The target was a helix-turn-helix domain protein from Posidoniimonas corsicana, represented by this sequence: MQQTTRVLDSCRLPVIHIDTLAEHLRVERRWIINHWLKYDGPAGPCPHWRDGQNTFFHVGDLDEWTHRRCLPENR

The starting binder was a nanobody of 121 residues: QVQLVESGGGSVQAGGSLRLSCAASGVTEPILSMGWFRQAPGKQREFVAAIGFLLGSKYYADSVKGRFTITRDNAKNTMYLQMDSLKPEDTAVYYCNAHILNLPRGFDTYWGQGTQVTVSS

In silico complex, binder last:
């Protein structure tokens, strides 16, 4: 069952795995690593944590970081 | 290609309300956020409000908090700005934008043409 709708709609989870995020964005996992986790612009890298080989995000942190990164002063 | 179409601008007396709309069409990649900016004559364009793509988290400039409400309708790729308790200092051209995923650059930014809001004393 595809779970990206639950993250965005009424049945959202507070935490999202990197593979679920990649599916939602329609990108490879490596794209998220290279463009978000290794982001070196003024907003800093996307907040995340690891548990073993798994990478996770708080969904609120994704919205907030994406907002900050898109502001003109953080380009 | 991607087009943003604003509507709902106009003239209103101080204390009145307006509702702006911004409809996005031609979108083939995920929209990462949408927002509103405004520019009054002789001033720099300033941030007004934005809405995020995952939770629909809402962000407001301090000058509009409590008076403006941003919302979105994901089914229509449309966002709205409800503007209440309008003041003459809210007079400006209001622009919507969208940040859309772009594989090489991370995202691209698209702007609407703007809609005039005029608030009379």

The site was largely helical. The binder's CDR2 loop gathered around target D63, hydrogen bonding to it through the backbone of residues 53 to 57, and lay against the hydrophobic target residues L25, W36, V59 and L62. CDR3 reached target W31, H35, R69 and C70, while CDR1 met target L25 and R26. Residues are numbered sequentially along each chain, not by an antibody scheme.

All structures here were modeled, so every effect on binding is a prediction, not a measurement. Each mutant was built from and compared with the reference, the best design up to that point.

The binder bearing G52F, in CDR2, was predicted to engage the target far less tightly than the starting design did. The glycine had only grazed target D63, and with phenylalanine the binder could not be placed reliably. A large ring may not have fitted so near the target's helix, although no dependable contacts were available to show this.

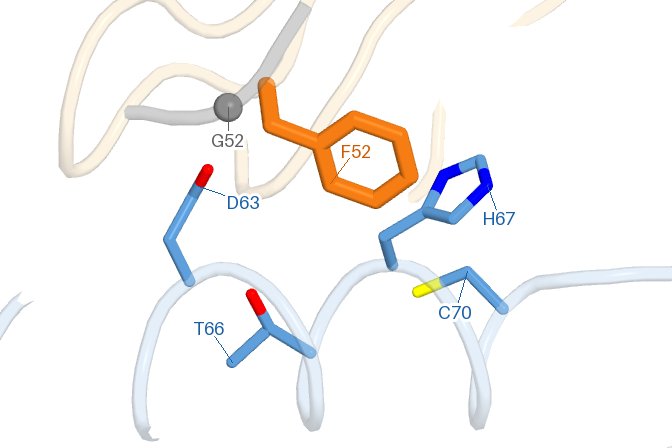
Binder mutation G52F with target D63, T66, H67 and C70, with the old residue in gray, the new one in orange and the target's residues in blue. Each close-up shows one of several predicted models, with close polar atoms joined by dashes; the description keeps to bonds found in a majority of the models.

In CDR3, L103F reduced predicted binding. The leucine had rested against target W31 and made backbone hydrogen bonds to target W31 and H35. Phenylalanine kept both interactions with W31 but lost the bond to H35, suggesting that the ring disturbed the loop without adding useful packing.

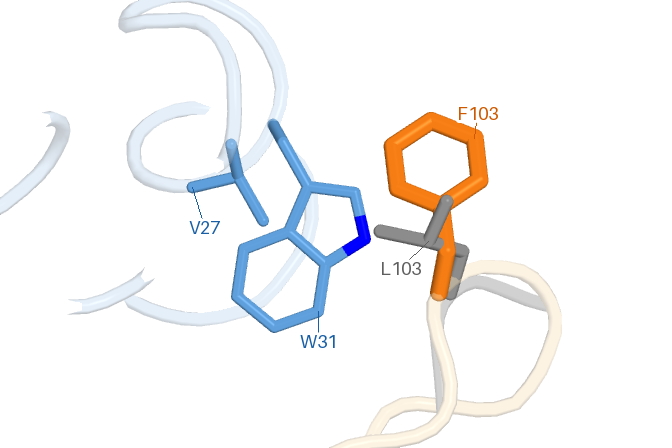
Binder mutation L103F beside target V27 and W31.

After L55D, in CDR2, the modeled interface was far less stable. The leucine had covered target V59 while its backbone bonded to target D63, whereas the mutant had no trustworthy binding arrangement. A carboxylate would plausibly be a poor neighbor for both the nonpolar valine and the negatively charged aspartate.

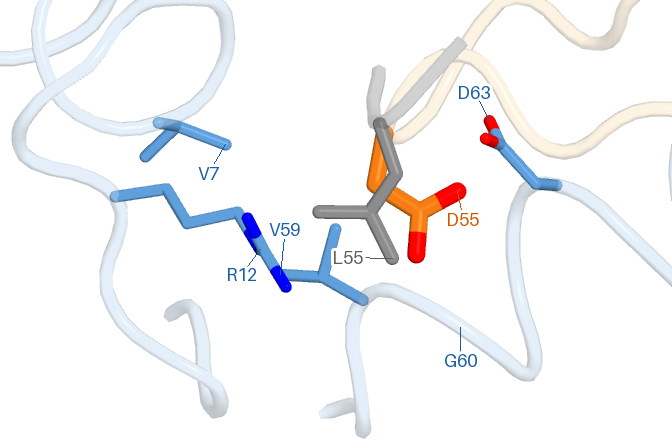
Binder mutation L55D, overlaid on the earlier design's pose, with target V7, R12, V59, G60 and D63.

For the CDR3 mutant R105F, predicted binding deteriorated sharply. The arginine had made only marginal contact with target R69, yet its replacement left the binder's position uncertain. So slight a contact did not explain so large a loss.

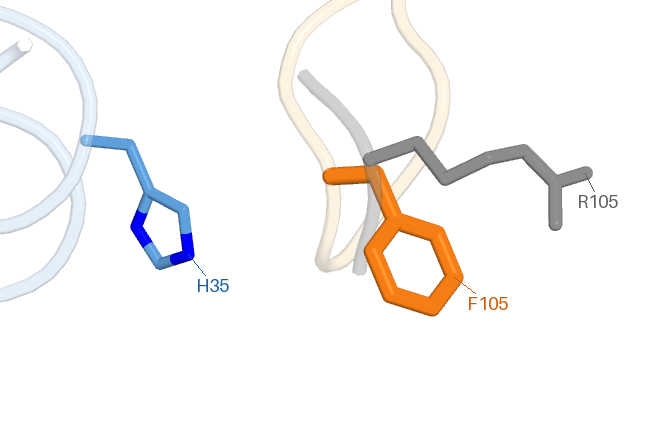
Binder mutation R105F near target H35.

With G106D, also in CDR3, the modeled complex seemed more tightly bound. The glycine had merely brushed target W31, H35 and R69. Aspartate formed a salt bridge with R69 and a hydrogen bond to target W36, and this pairing of a carboxylate with a cation and a donor probably accounted for the gain.

The binder also shifted. Its P104 gained backbone hydrogen bonds to target W31 and H35, and its R105 gained one to W31. Meanwhile binder L103 lost its bond to W31, and binder P30 and L101 drew away from target R26 and V27, respectively. This mutant became the reference.

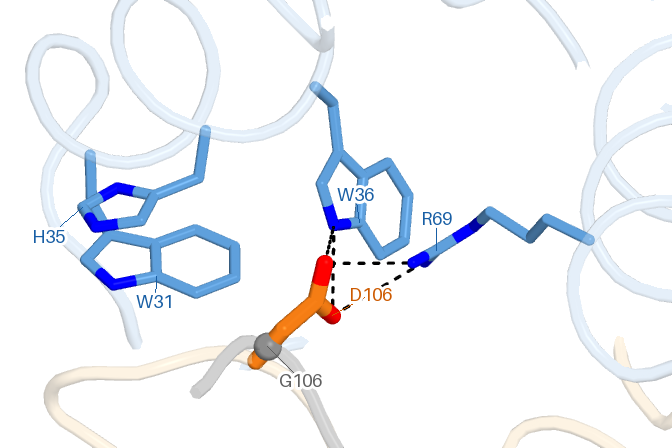
Binder mutation G106D among target W31, H35, W36 and R69.

The binder bearing F107A was expected to engage the target less tightly than the new reference did. The phenylalanine had lain against target R69 and C70, but alanine scarcely reached R69. A methyl group was apparently too short to cover this patch.

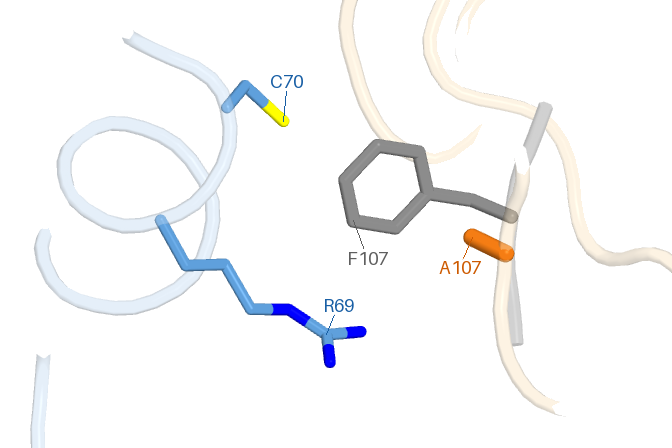
Binder mutation F107A opposite target R69 and C70.

In CDR2, L55A greatly boosted predicted binding. In the reference, the leucine had touched target C11 and V59. Alanine gave up C11 but retained V59 and the backbone hydrogen bond to target D63. The binder shifted again, and its framework residue F37 left target P72.

Lost contacts alone did not explain the improvement. Perhaps the smaller side chain let the loop settle more comfortably while, unlike aspartate, remaining nonpolar beside target V59. L55A joined G106D in the reference.

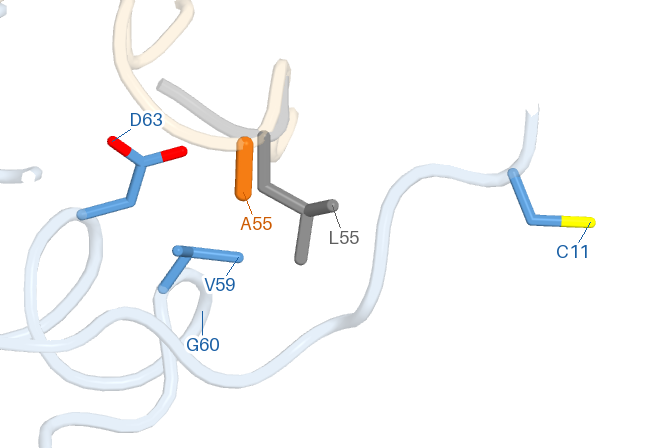
Binder mutation L55A with target C11, V59, G60 and D63.

After the combined mutations L54I, L101S and F107L, the modeled interface was much less stable. At binder position 54, isoleucine kept target L62 and the backbone bond to D63 but exchanged target L21 for V59. Serine at 101 barely reached target L25, where leucine had packed against both L25 and W31. Leucine at 107 only skimmed target R69 and C70. Binder F37 regained target P72, but thinner hydrophobic packing in CDR3 probably outweighed this. The loss could not be assigned to any one mutation.

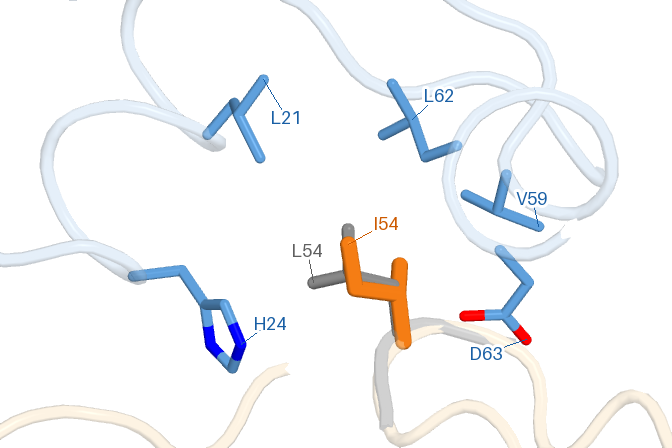
Binder mutation L54I, from the triple mutant, with target L21, H24, V59, L62 and D63.

For the G52D mutant, computed binding deteriorated severely. Where glycine had hardly touched target D63, aspartate pressed against it and brought like charges together. A new contact between binder F107 and target R75 did not compensate. Repulsion was a likely contributor, but since the uncharged phenylalanine had also fared badly here, the position may simply have had little room for a side chain.

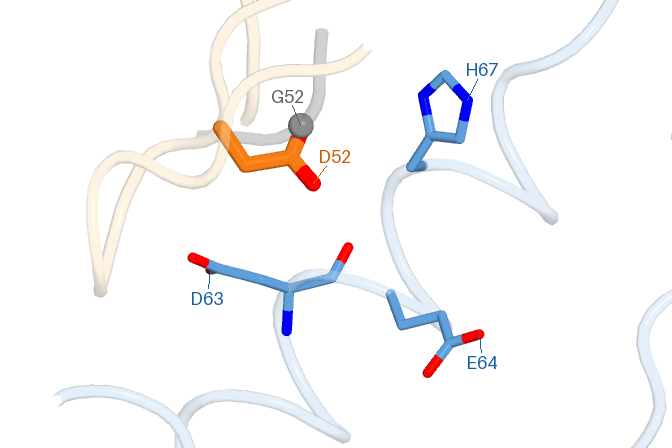
Binder mutation G52D beside target D63, E64 and H67.

With L54F, L103Y and F107M together, the complex seemed more tightly bound in the model. Leucine at 54 had contacted target L21 and L62. Phenylalanine kept these and extended to target H24, L25 and W36, with its backbone still bonded to D63. Tyrosine at 103 preserved the packing against target V27 and W31, and methionine at 107 preserved that against target R69 and C70. Elsewhere, binder F53 gained a backbone hydrogen bond to target D63, and binder P104 lost its bond to target H35.

Fuller occupation of the hydrophobic pocket by F54 was an attractive explanation, although this mutant did not separate the effects of its mutations. All three passed into the reference.

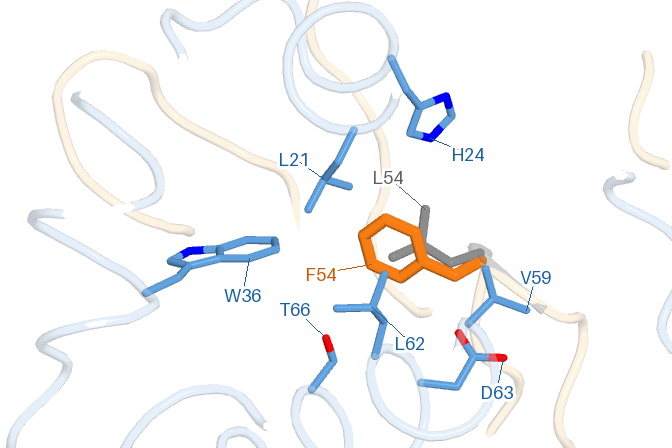
Binder mutation L54F, from the triple mutant, amid target L21, H24, W36, V59, L62 and D63.

The binder bearing F54H was predicted to hold the target far less tightly than this reference did. Histidine kept target L62 and the backbone bond to D63 and picked up V59, but it lost target L21, H24, L25 and W36. Binder D106 also lost its hydrogen bond to target W36, while binder F37 regained target P72. The smaller, more polar ring was apparently a poor substitute in a pocket lined mainly by nonpolar groups.

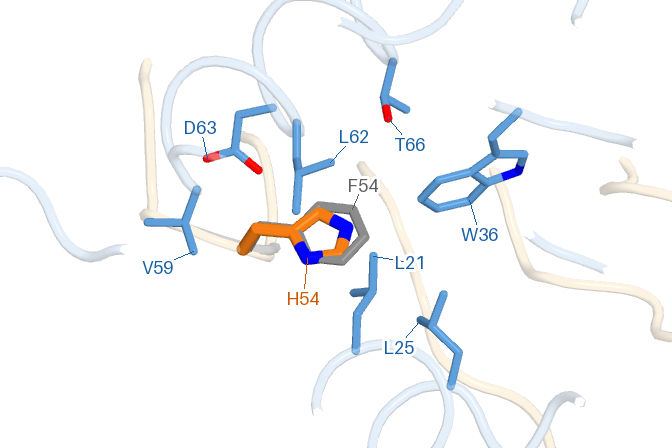
Binder mutation F54H with target L21, L25, W36, V59, L62 and D63.

In CDR1, L32I did not appreciably alter predicted binding. The leucine had leaned on target W36, whereas isoleucine met target T66. Binder F37 and D106 gained packing against target P72 and W31, respectively. These exchanges seemed to balance, and the reference kept its leucine.

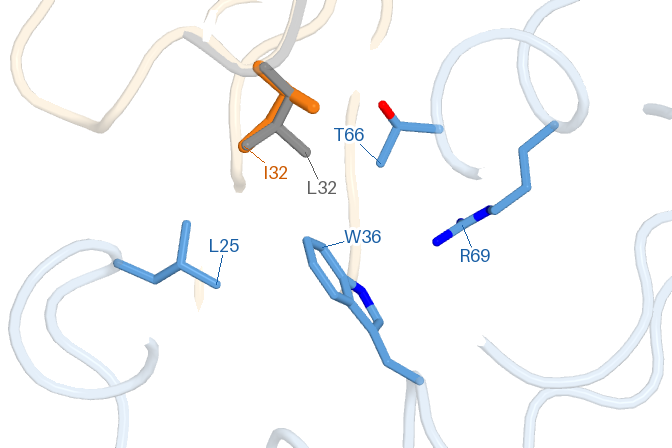
Binder mutation L32I near target L25, W36, T66 and R69.

The modeled interface after E29D, also in CDR1, was about as stable as before. Both acids formed a salt bridge with target R26, and binder F54 added a contact with target V59. The long, flexible arginine could presumably accommodate the shorter side chain. The mutation was not carried forward.

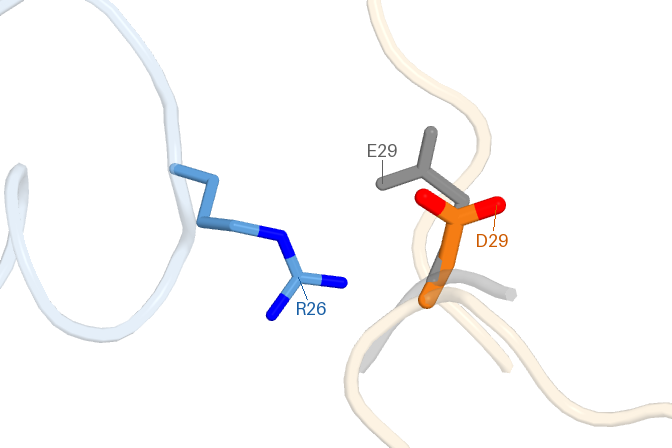
Binder mutation E29D with target R26.

For the CDR2 mutant S57N, predicted binding persisted essentially unchanged. Serine had hydrogen bonded to target D63 through both side chain and backbone. Asparagine retained the backbone bond and the packing, but its side chain bonded to the backbone of target G60, and binder Y59 gained packing against target E64. One polar interaction apparently stood in for another, and the reference stayed as it was.

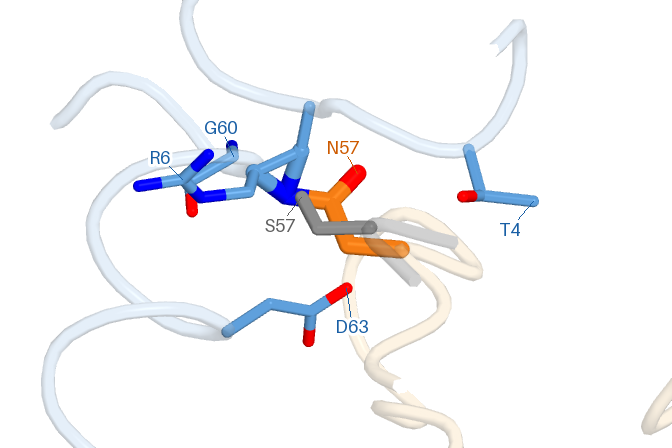
Binder mutation S57N with target T4, R6, G60 and D63.

With S57T, the modeled complex seemed about as tightly bound as the reference. Threonine, which also carries a hydroxyl, reproduced serine's hydrogen bonds and packing with target D63. Its extra methyl group made no evident difference, and serine was retained.

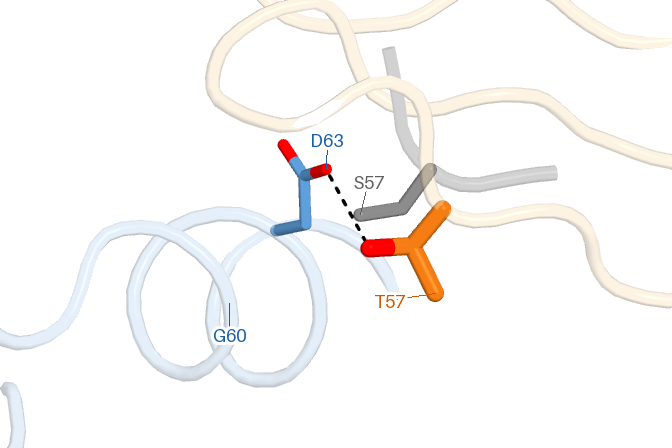
Binder mutation S57T beside target G60 and D63.

The binder bearing P104T, in CDR3, was predicted to engage the target about as tightly as the reference did. The proline's backbone had bonded to target W31, whereas threonine only grazed target H35. The neighboring binder residue Y103 acquired a backbone bond to W31 while losing its packing there, so the loop seemed to compensate locally. The mutation was not adopted.

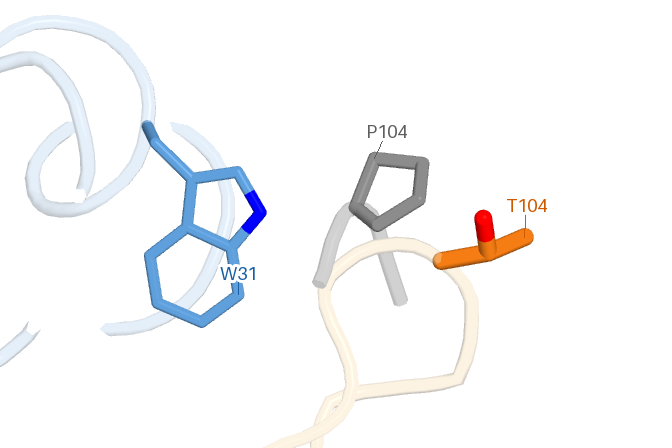
Binder mutation P104T near target W31.

The best design overall carried L54F, A55 from the mutation L55A, L103Y, G106D and F107M. Its interface was modeled with confidence, and its predicted binding was far better than that of the starting nanobody. Its sequence was: QVQLVESGGGSVQAGGSLRLSCAASGVTEPILSMGWFRQAPGKQREFVAAIGFFAGSKYYADSVKGRFTITRDNAKNTMYLQMDSLKPEDTAVYYCNAHILNYPRDMDTYWGQGTQVTVSS

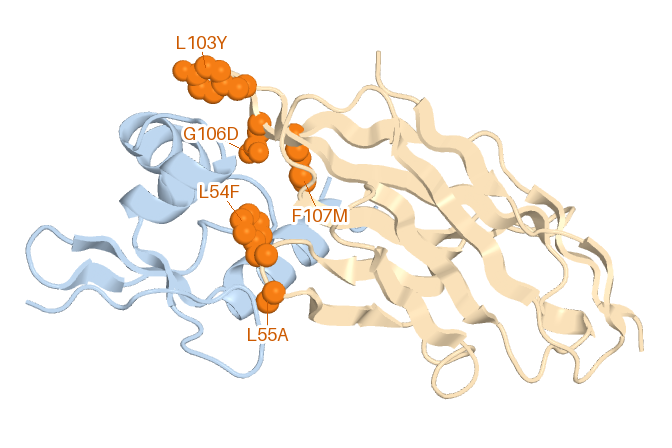
The whole final complex, with the target in pale blue, the binder in pale orange and the side chains that differ from the start as orange spheres.

Against this target, the predictions favored a CDR2 backbone closely hydrogen bonded to target D63. On the binder, this went with glycine at 52, a large nonpolar ring at 54 for the pocket formed by target L21, H24, L25, W36 and L62, and a small nonpolar residue at 55 beside target V59. In CDR3 they favored aspartate at 106, paired with target R69 and W36, and a hydrophobic side chain at 107 able to reach across target R69 and C70, as phenylalanine and methionine did. Binder L101 and Y103 covered the surface around target W31, although their separate contributions were not established. There was more freedom at binder position 29, where either acid paired with target R26, at 57, where serine, threonine or asparagine served, and in the substitutions tried at 32 and 104.

The predictions disfavored acids at binder positions 52 and 55 near target D63, bulk at 52, a polar ring at 54 and truncation at 107. They also disfavored phenylalanine at 103 or 105, so added aromatic bulk was no general route to tighter modeled binding.